Fitting a nanobody to a mixed polar and nonpolar site on an NTF2-like protein

The chemical problem at this site is that greasy side chains, charged groups and exposed backbone lie side by side across helices, strands and loops. A binder has to cover the leucines and phenylalanines while supplying partners for the polar groups it takes away from water. The target is an NTF2-like protein from Aureobasidium, possibly one domain of it, and the binder is a nanobody. All structures and outcomes here are predictions from a structural model, plausible but untested.

Target sequence: MTTSPSTHSFQDDQDFRRISWSWAKAYDTKDWALLRSICAPTVQWLYNSLNAQFVDKQMTIDEYVEEMSAMTGLGDPRLSTQHLLGAVVFEEVVFNGQCYIVGDWQAQASHRRILANGEVRVWDGFSYVRHYYARDVNHKWQLAGVQPHTVLISDGHPGLVLGKFD

Starting nanobody: EVQLVESGGGLVQAGGSLRLSCVASGIKLDDKFLAWYRQPPGNERDWVATIYKSYTEYADSVKGRFTVSRDNAKNTLYLQMNSLEPEDTATYYCWDILARIWGQGTLVTVSS

Numbering runs sequentially along each chain and follows no antibody scheme. Every change is made in the nanobody, and each design is built from and compared with the current lead, initially the starting sequence.

The first design combines Phe33Ile, Tyr55Arg and Ile101Phe. Phe33 in CDR1 rests against target His157, Gly159 and Leu160, Tyr55 in CDR2 hydrogen-bonds to target Arg121, and Ile101 in CDR3 grazes target Val55. The result is inferior by the score, with no reliable placement on the target. Putting an arginine near Arg121 may cause repulsion, but the changes cannot be judged separately.

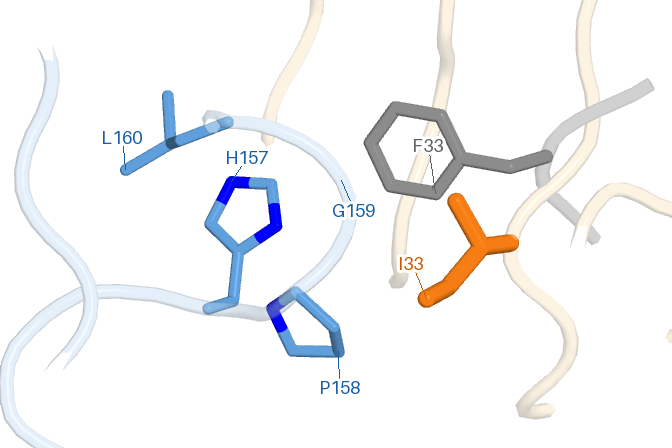
Phe33Ile, with the old side chain in gray, the new one in orange, and target His157, Pro158, Gly159 and Leu160 in blue. Here and below, any dashes link polar atoms that lie close in one sampled model; the description keeps to bonds found in a majority of the models.

In CDR3, Leu98Tyr, Ala99Ser and Arg100Asn come together. Leu98 sits among target Gln53, Phe54, His157 and Pro158, while the Ala99 backbone hydrogen-bonds to target Gln53 and Lys57. Arg100 forms a salt bridge with target Glu67 and hydrogen bonds to Lys57, Glu67 and Thr72. By the score this design is inferior, and its pose is uncertain. Lost charge or crowding at position 98 could be responsible.

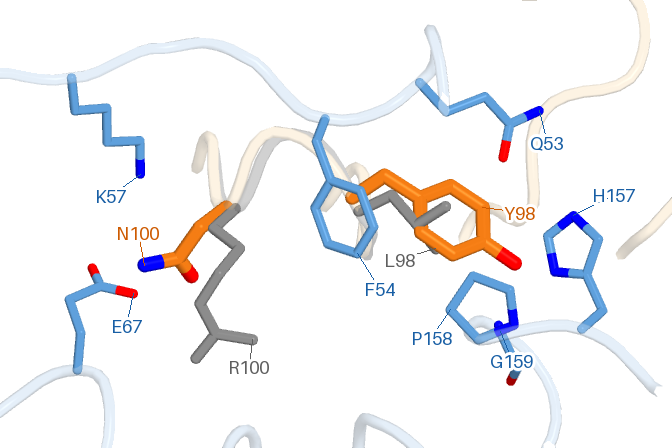
Leu98Tyr and Arg100Asn, overlaid on the earlier pose near target Gln53, Phe54, Lys57, Glu67 and Pro158.

Lys32Arg alters a CDR1 residue that lies against target Gln53. This design is far superior by the score and becomes the current lead. Arginine keeps the contact and adds a hydrogen bond to the Gln53 backbone. Both side chains are positive, so the gain probably comes from the reach and bonding geometry of the guanidinium group.

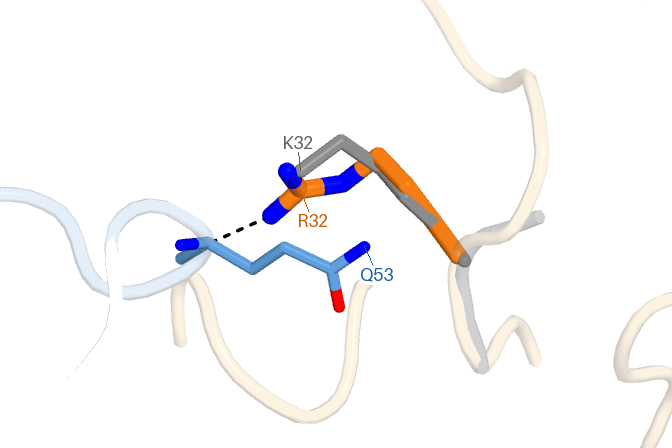
Lys32Arg beside target Gln53.

Next come Tyr52Arg, Ile97Gln and Arg100Lys. Tyr52 in CDR2 brushes target His157, Ile97 in CDR3 meets target Leu162, and Arg100 engages target Trp45, Lys57, Glu67 and Thr72. The combination proves far inferior by the score and cannot be placed with confidence. Glutamine is a polar partner for a leucine, and lysine cannot reproduce arginine's spread of hydrogen bonds, though neither effect is isolated here.

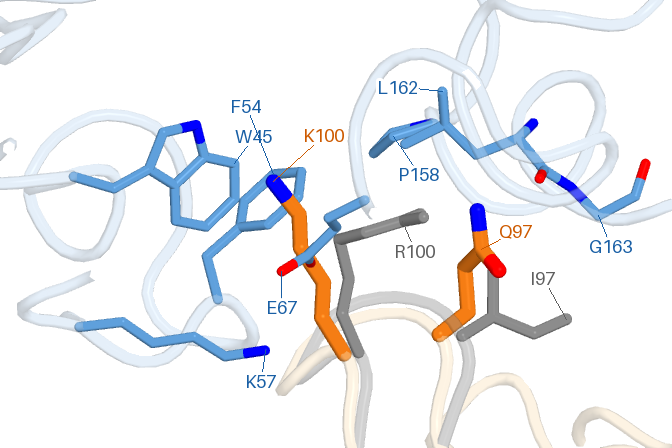
Arg100Lys and Ile97Gln, overlaid on the earlier pose near target Trp45, Lys57, Glu67 and Leu162.

Thr50Gly removes a CDR2 side chain that touches target Phe165. The score rates it far inferior, and no dependable pose emerges. Glycine may leave a gap beside the target's ring or loosen the nanobody's own strand.

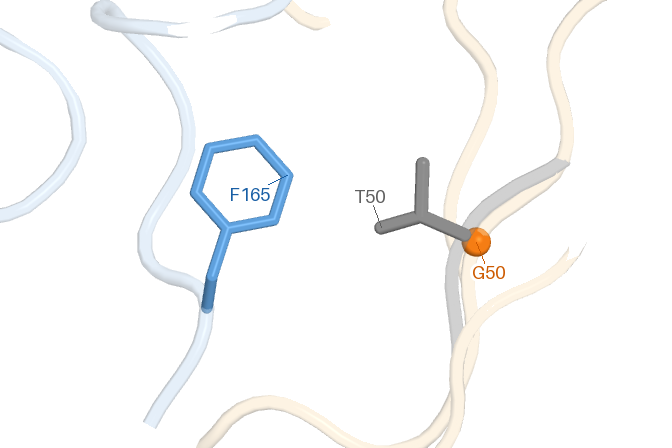
Thr50Gly, overlaid on the earlier pose beside target Phe165.

Phe33Leu replaces the ring lying over target His157, Gly159 and Leu160 with a branched side chain. This is far inferior by the score. Without a trustworthy pose, the contacts offer no explanation, but similar hydrophobicity is apparently not enough to make residues interchangeable here.

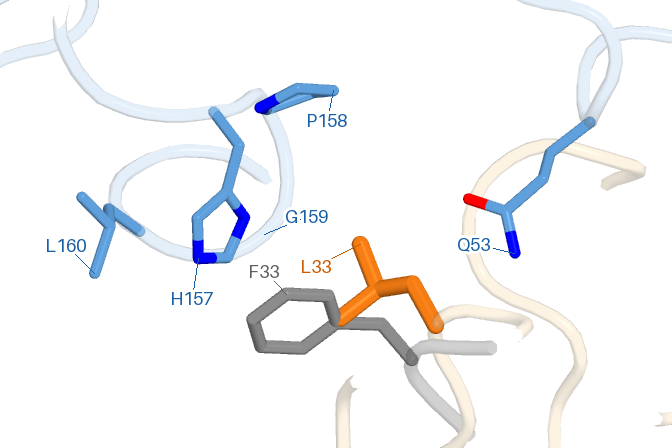
Phe33Leu near target Gln53 and the stretch from His157 to Leu160.

With Arg32Leu, the residue that touches target Gln53 and bonds to its backbone becomes nonpolar. The design comes out far inferior by the score. Leucine still touches Gln53 but cannot make the hydrogen bond, and backbone bonds from binder Asp31 to target Gln53 and from binder Ala99 to target Lys57 also disappear. Arginine may therefore help position its surroundings.

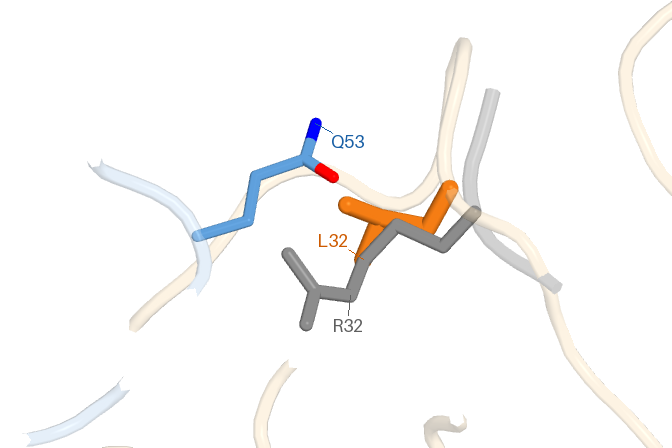
Arg32Leu beside target Gln53.

Glu57Gln neutralizes the CDR2 residue that forms a salt bridge with target Arg121. By the score, it is inferior to the current lead. The glutamine leans on target Phe165 and the bridge is gone. Since the side chains are nearly the same size, charge pairing seems useful in this version of the interface.

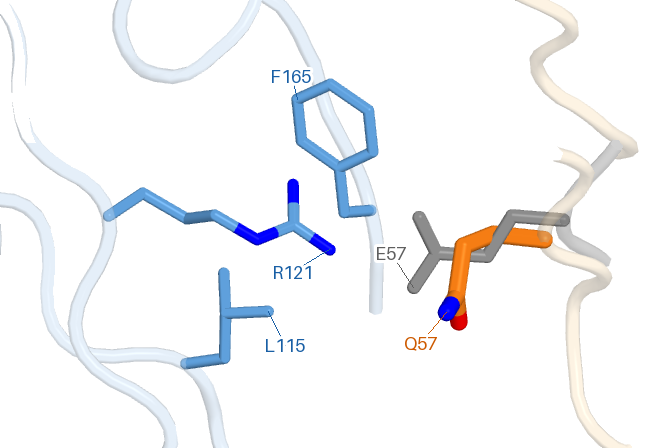
Glu57Gln with target Leu115, Arg121 and Phe165.

Ile97Pro changes the CDR3 side chain resting on target Leu162. The outcome is far inferior by the score. Proline only skims target Gly159 and Leu162, and binder Asp31 loses its backbone bond to target Gln53. New contacts, including a salt bridge from binder Asp46 to target Lys164, do not compensate. Poorer coverage of the leucine and a constrained backbone are both plausible causes.

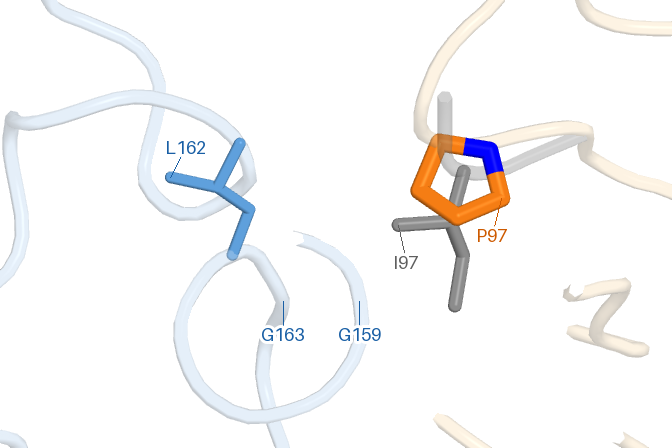
Ile97Pro with target Gly159, Leu162 and Gly163.

Arg32Tyr puts an aromatic ring in place of the arginine bonded to the backbone of target Gln53. It is far inferior by the score. Tyrosine touches Gln53 without making that bond, and binder Trp102 loses contact with target Thr72. Lysine, leucine and tyrosine all reach Gln53, which suggests that the hydrogen bond is what distinguishes arginine.

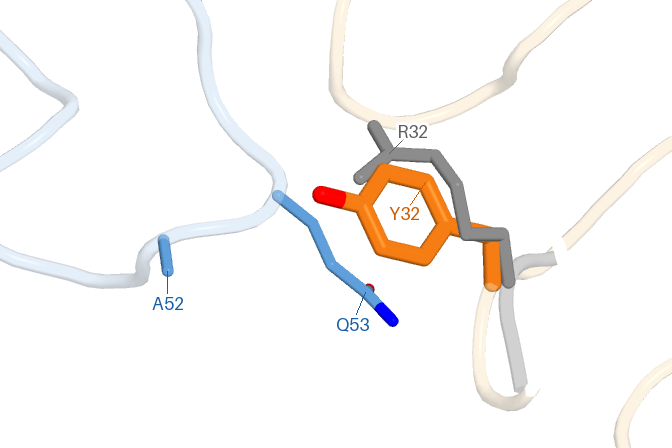
Arg32Tyr beside target Ala52 and Gln53.

Another design joins Phe33Tyr, Tyr52Phe and Leu98Tyr. All the original residues border target His157, with Phe33 also covering target Gly159 and Leu160, and Leu98 reaching target Gln53, Phe54 and Pro158. The score marks this set as far inferior, and its placement is unresolved. The new tyrosines may crowd the surface or bury unpaired hydroxyls, but no single change can be blamed.

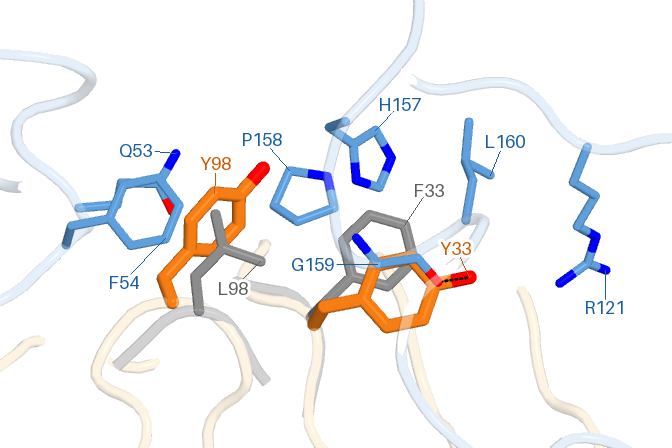
Leu98Tyr and Phe33Tyr near target Gln53, Phe54, Arg121 and His157 through Leu160.

Phe33Ala trims the side chain over target His157, Gly159 and Leu160 to a methyl group. The design is superior by the score and becomes the current lead, keeping Arg32. Alanine only grazes His157 and Gly159. Elsewhere, binder Asp31 now bonds to target Gln53 through its side chain instead of its backbone, and target Lys164 gains a hydrogen bond from the binder's Arg45 backbone and a salt bridge with binder Asp46. A very small residue may let the nanobody settle in a way that leucine does not.

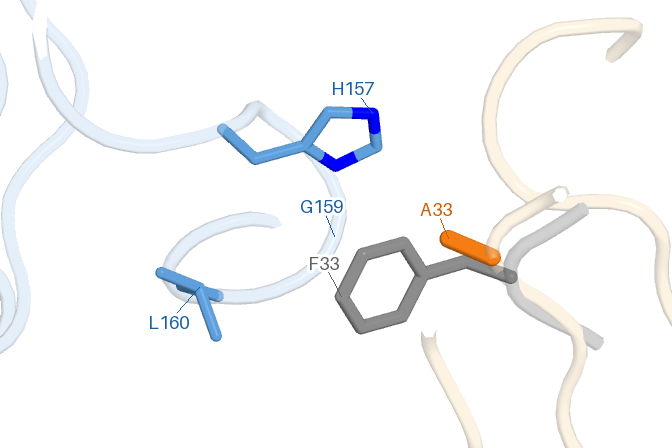
Phe33Ala with target His157, Gly159 and Leu160.

Asp31Phe, Thr50Ser and Trp95Gly span the CDRs. Asp31 hydrogen-bonds to target Gln53, Thr50 lightly contacts target Gly159 and Phe165, and Trp95 lies against target Thr72 and Gly163. Together they give a design that is inferior by the score. Phe31 and Ser50 make only glancing contacts, and Gly95 makes none that persists. Polar contacts rearrange, with binder Glu57 gaining a bridge to target Lys164 and binder Arg32 losing its bond to target Gln53. That loss or the missing tryptophan could contribute.

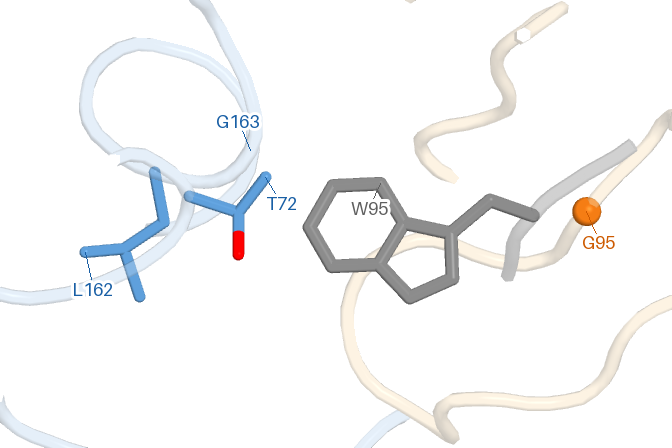
Trp95Gly with target Thr72, Leu162 and Gly163.

Glu57Tyr exchanges the salt-bridge partner of target Arg121 for an aromatic residue. Against the current lead it is far inferior by the score. Tyrosine hydrogen-bonds to Arg121 and lies against both it and target Phe165. Binder Thr50 gains a bond to target Lys164, but binder Tyr37 and Arg45 lose theirs, and binder Asp31 loses its bond to target Gln53. In this background, the added packing apparently fails to repay the lost polar contacts.

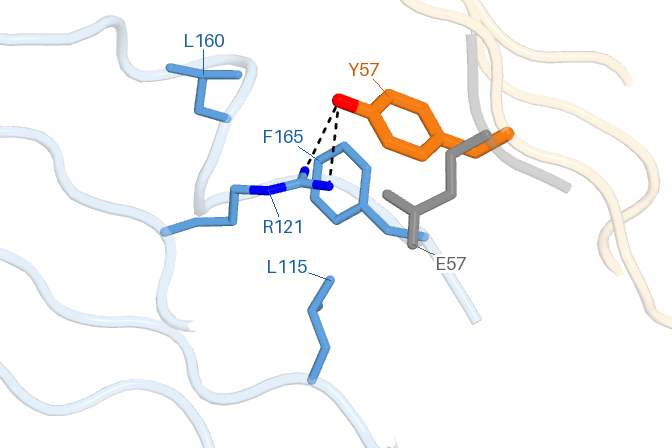
Glu57Tyr with target Leu115, Arg121, Leu160 and Phe165.

Arg100Tyr replaces the CDR3 residue that pairs with target Glu67 and hydrogen-bonds to target Lys57 and Thr72. By the score, the result is far inferior. Tyrosine still touches Glu67 and bonds to Thr72, but the salt bridge and the Lys57 bond vanish, as do contacts from binder Trp47 and Asp60 to target Asp166. A neutral ring is probably a poor match for this acidic spot.

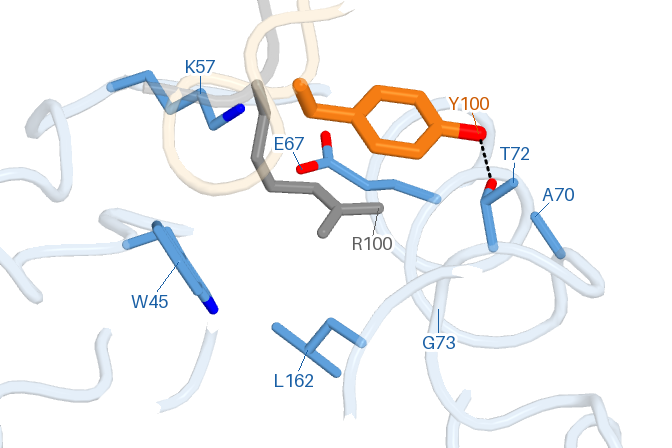
Arg100Tyr among target Trp45, Lys57, Glu67 and Thr72.

Tyr55Glu places an acid where tyrosine hydrogen-bonds to target Arg121 and covers target Leu160. This design is inferior by the score. Glutamate forms no bridge to Arg121 and scarcely reaches Leu160. Some packing appears elsewhere, but binder Tyr37, Arg45 and Asp46 lose their polar links to target Lys164, which may account for the decline. A nearby opposite charge does not guarantee a salt bridge.

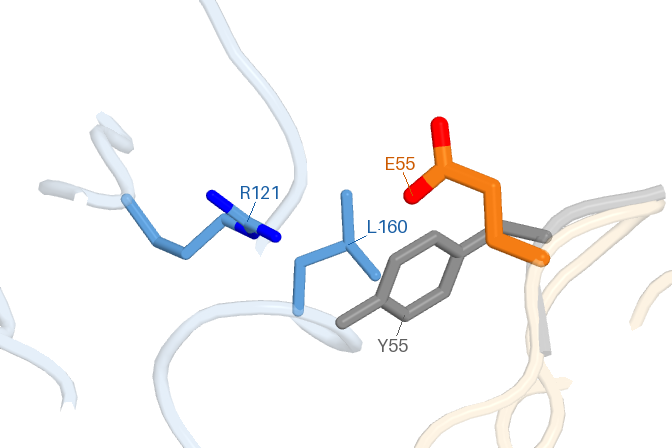
Tyr55Glu with target Arg121 and Leu160.

Tyr52Lys swaps the CDR2 ring resting against target His157 for a flexible, positive chain. It turns out far inferior by the score, with no convincing pose. Lysine may lack the flat surface this spot accommodates, or bring in a charge that has no partner.

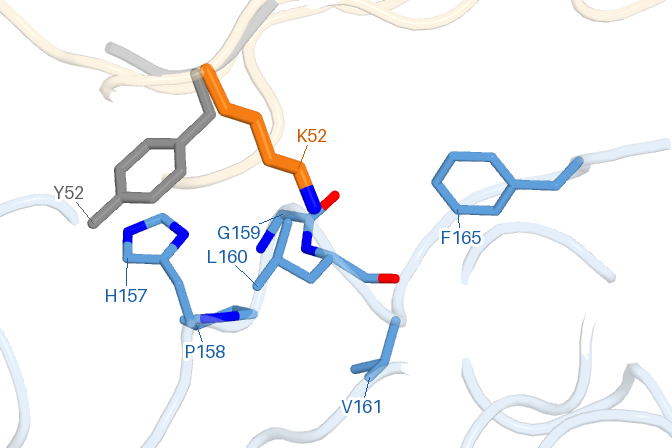
Tyr52Lys, overlaid on the earlier pose near target His157 through Val161 and Phe165.

Ala33Phe, Tyr55Glu and Glu57Tyr are then made together. Ala33 grazes target His157 and Gly159, Tyr55 contacts target Arg121 and Leu160, and Glu57 bridges to Arg121. This design is far superior by the score and becomes the current lead. Phe33 covers target His157, Gly159 and Leu160 again and now reaches target Phe165, as do binder Tyr57 and Thr50. Glu55 has no lasting target contact. Binder Trp47 and Thr50 bond to the backbone of target Lys164, replacing the links from binder Tyr37, Arg45 and Asp46.

Tyr55Glu and Glu57Tyr are each inferior alone in the Ala33 background, so the gain belongs to the combination. A likely reading is that Phe33 and Tyr57 together enclose target Phe165 well enough to make the Arg121 contacts dispensable. The contacts do not explain what Glu55 contributes.

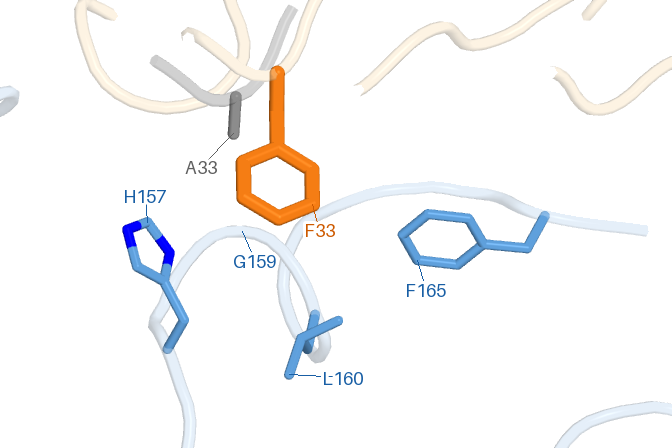
Ala33Phe with target His157, Gly159, Leu160 and Phe165.

That design is the best overall, far superior to the start by the score and with a confidently predicted interface. It carries Lys32Arg, Tyr55Glu and Glu57Tyr, with position 33 back at its original phenylalanine.

Final nanobody: EVQLVESGGGLVQAGGSLRLSCVASGIKLDDRFLAWYRQPPGNERDWVATIYKSETYYADSVKGRFTVSRDNAKNTLYLQMNSLEPEDTATYYCWDILARIWGQGTLVTVSS

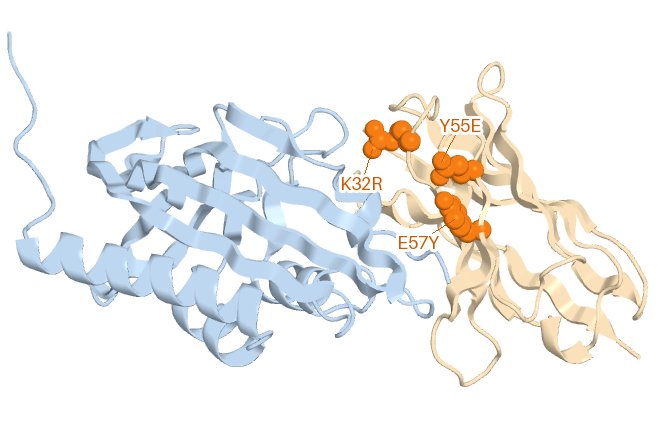
The whole final complex, with the target in pale blue, the binder in pale orange and the side chains that differ from the start as orange spheres.

For this target, the predictions favor a binder that combines well-placed arginines with fitted nonpolar contacts. Arginine at position 32 reaches the backbone of target Gln53, and arginine at 100 pairs with target Glu67. Aliphatic Ile97 covers target Leu162. Leu98 against target Phe54 and Pro158, and Trp95 against target Thr72, also belong to the favored interface, though neither is tested alone. Around target Phe165, the preferred arrangement uses aromatic binder residues at 33, 47 and 57 plus Thr50, with hydrogen bonds to the backbone of target Lys164.

The predictions disfavor leucine or tyrosine at binder position 32, leucine at 33, glycine at 50, lysine at 52, proline at 97 and tyrosine at 100. Positions 33, 55 and 57 are best chosen as a set, since giving up the polar contacts to target Arg121 is favored here only when aromatic packing around target Phe165 takes their place.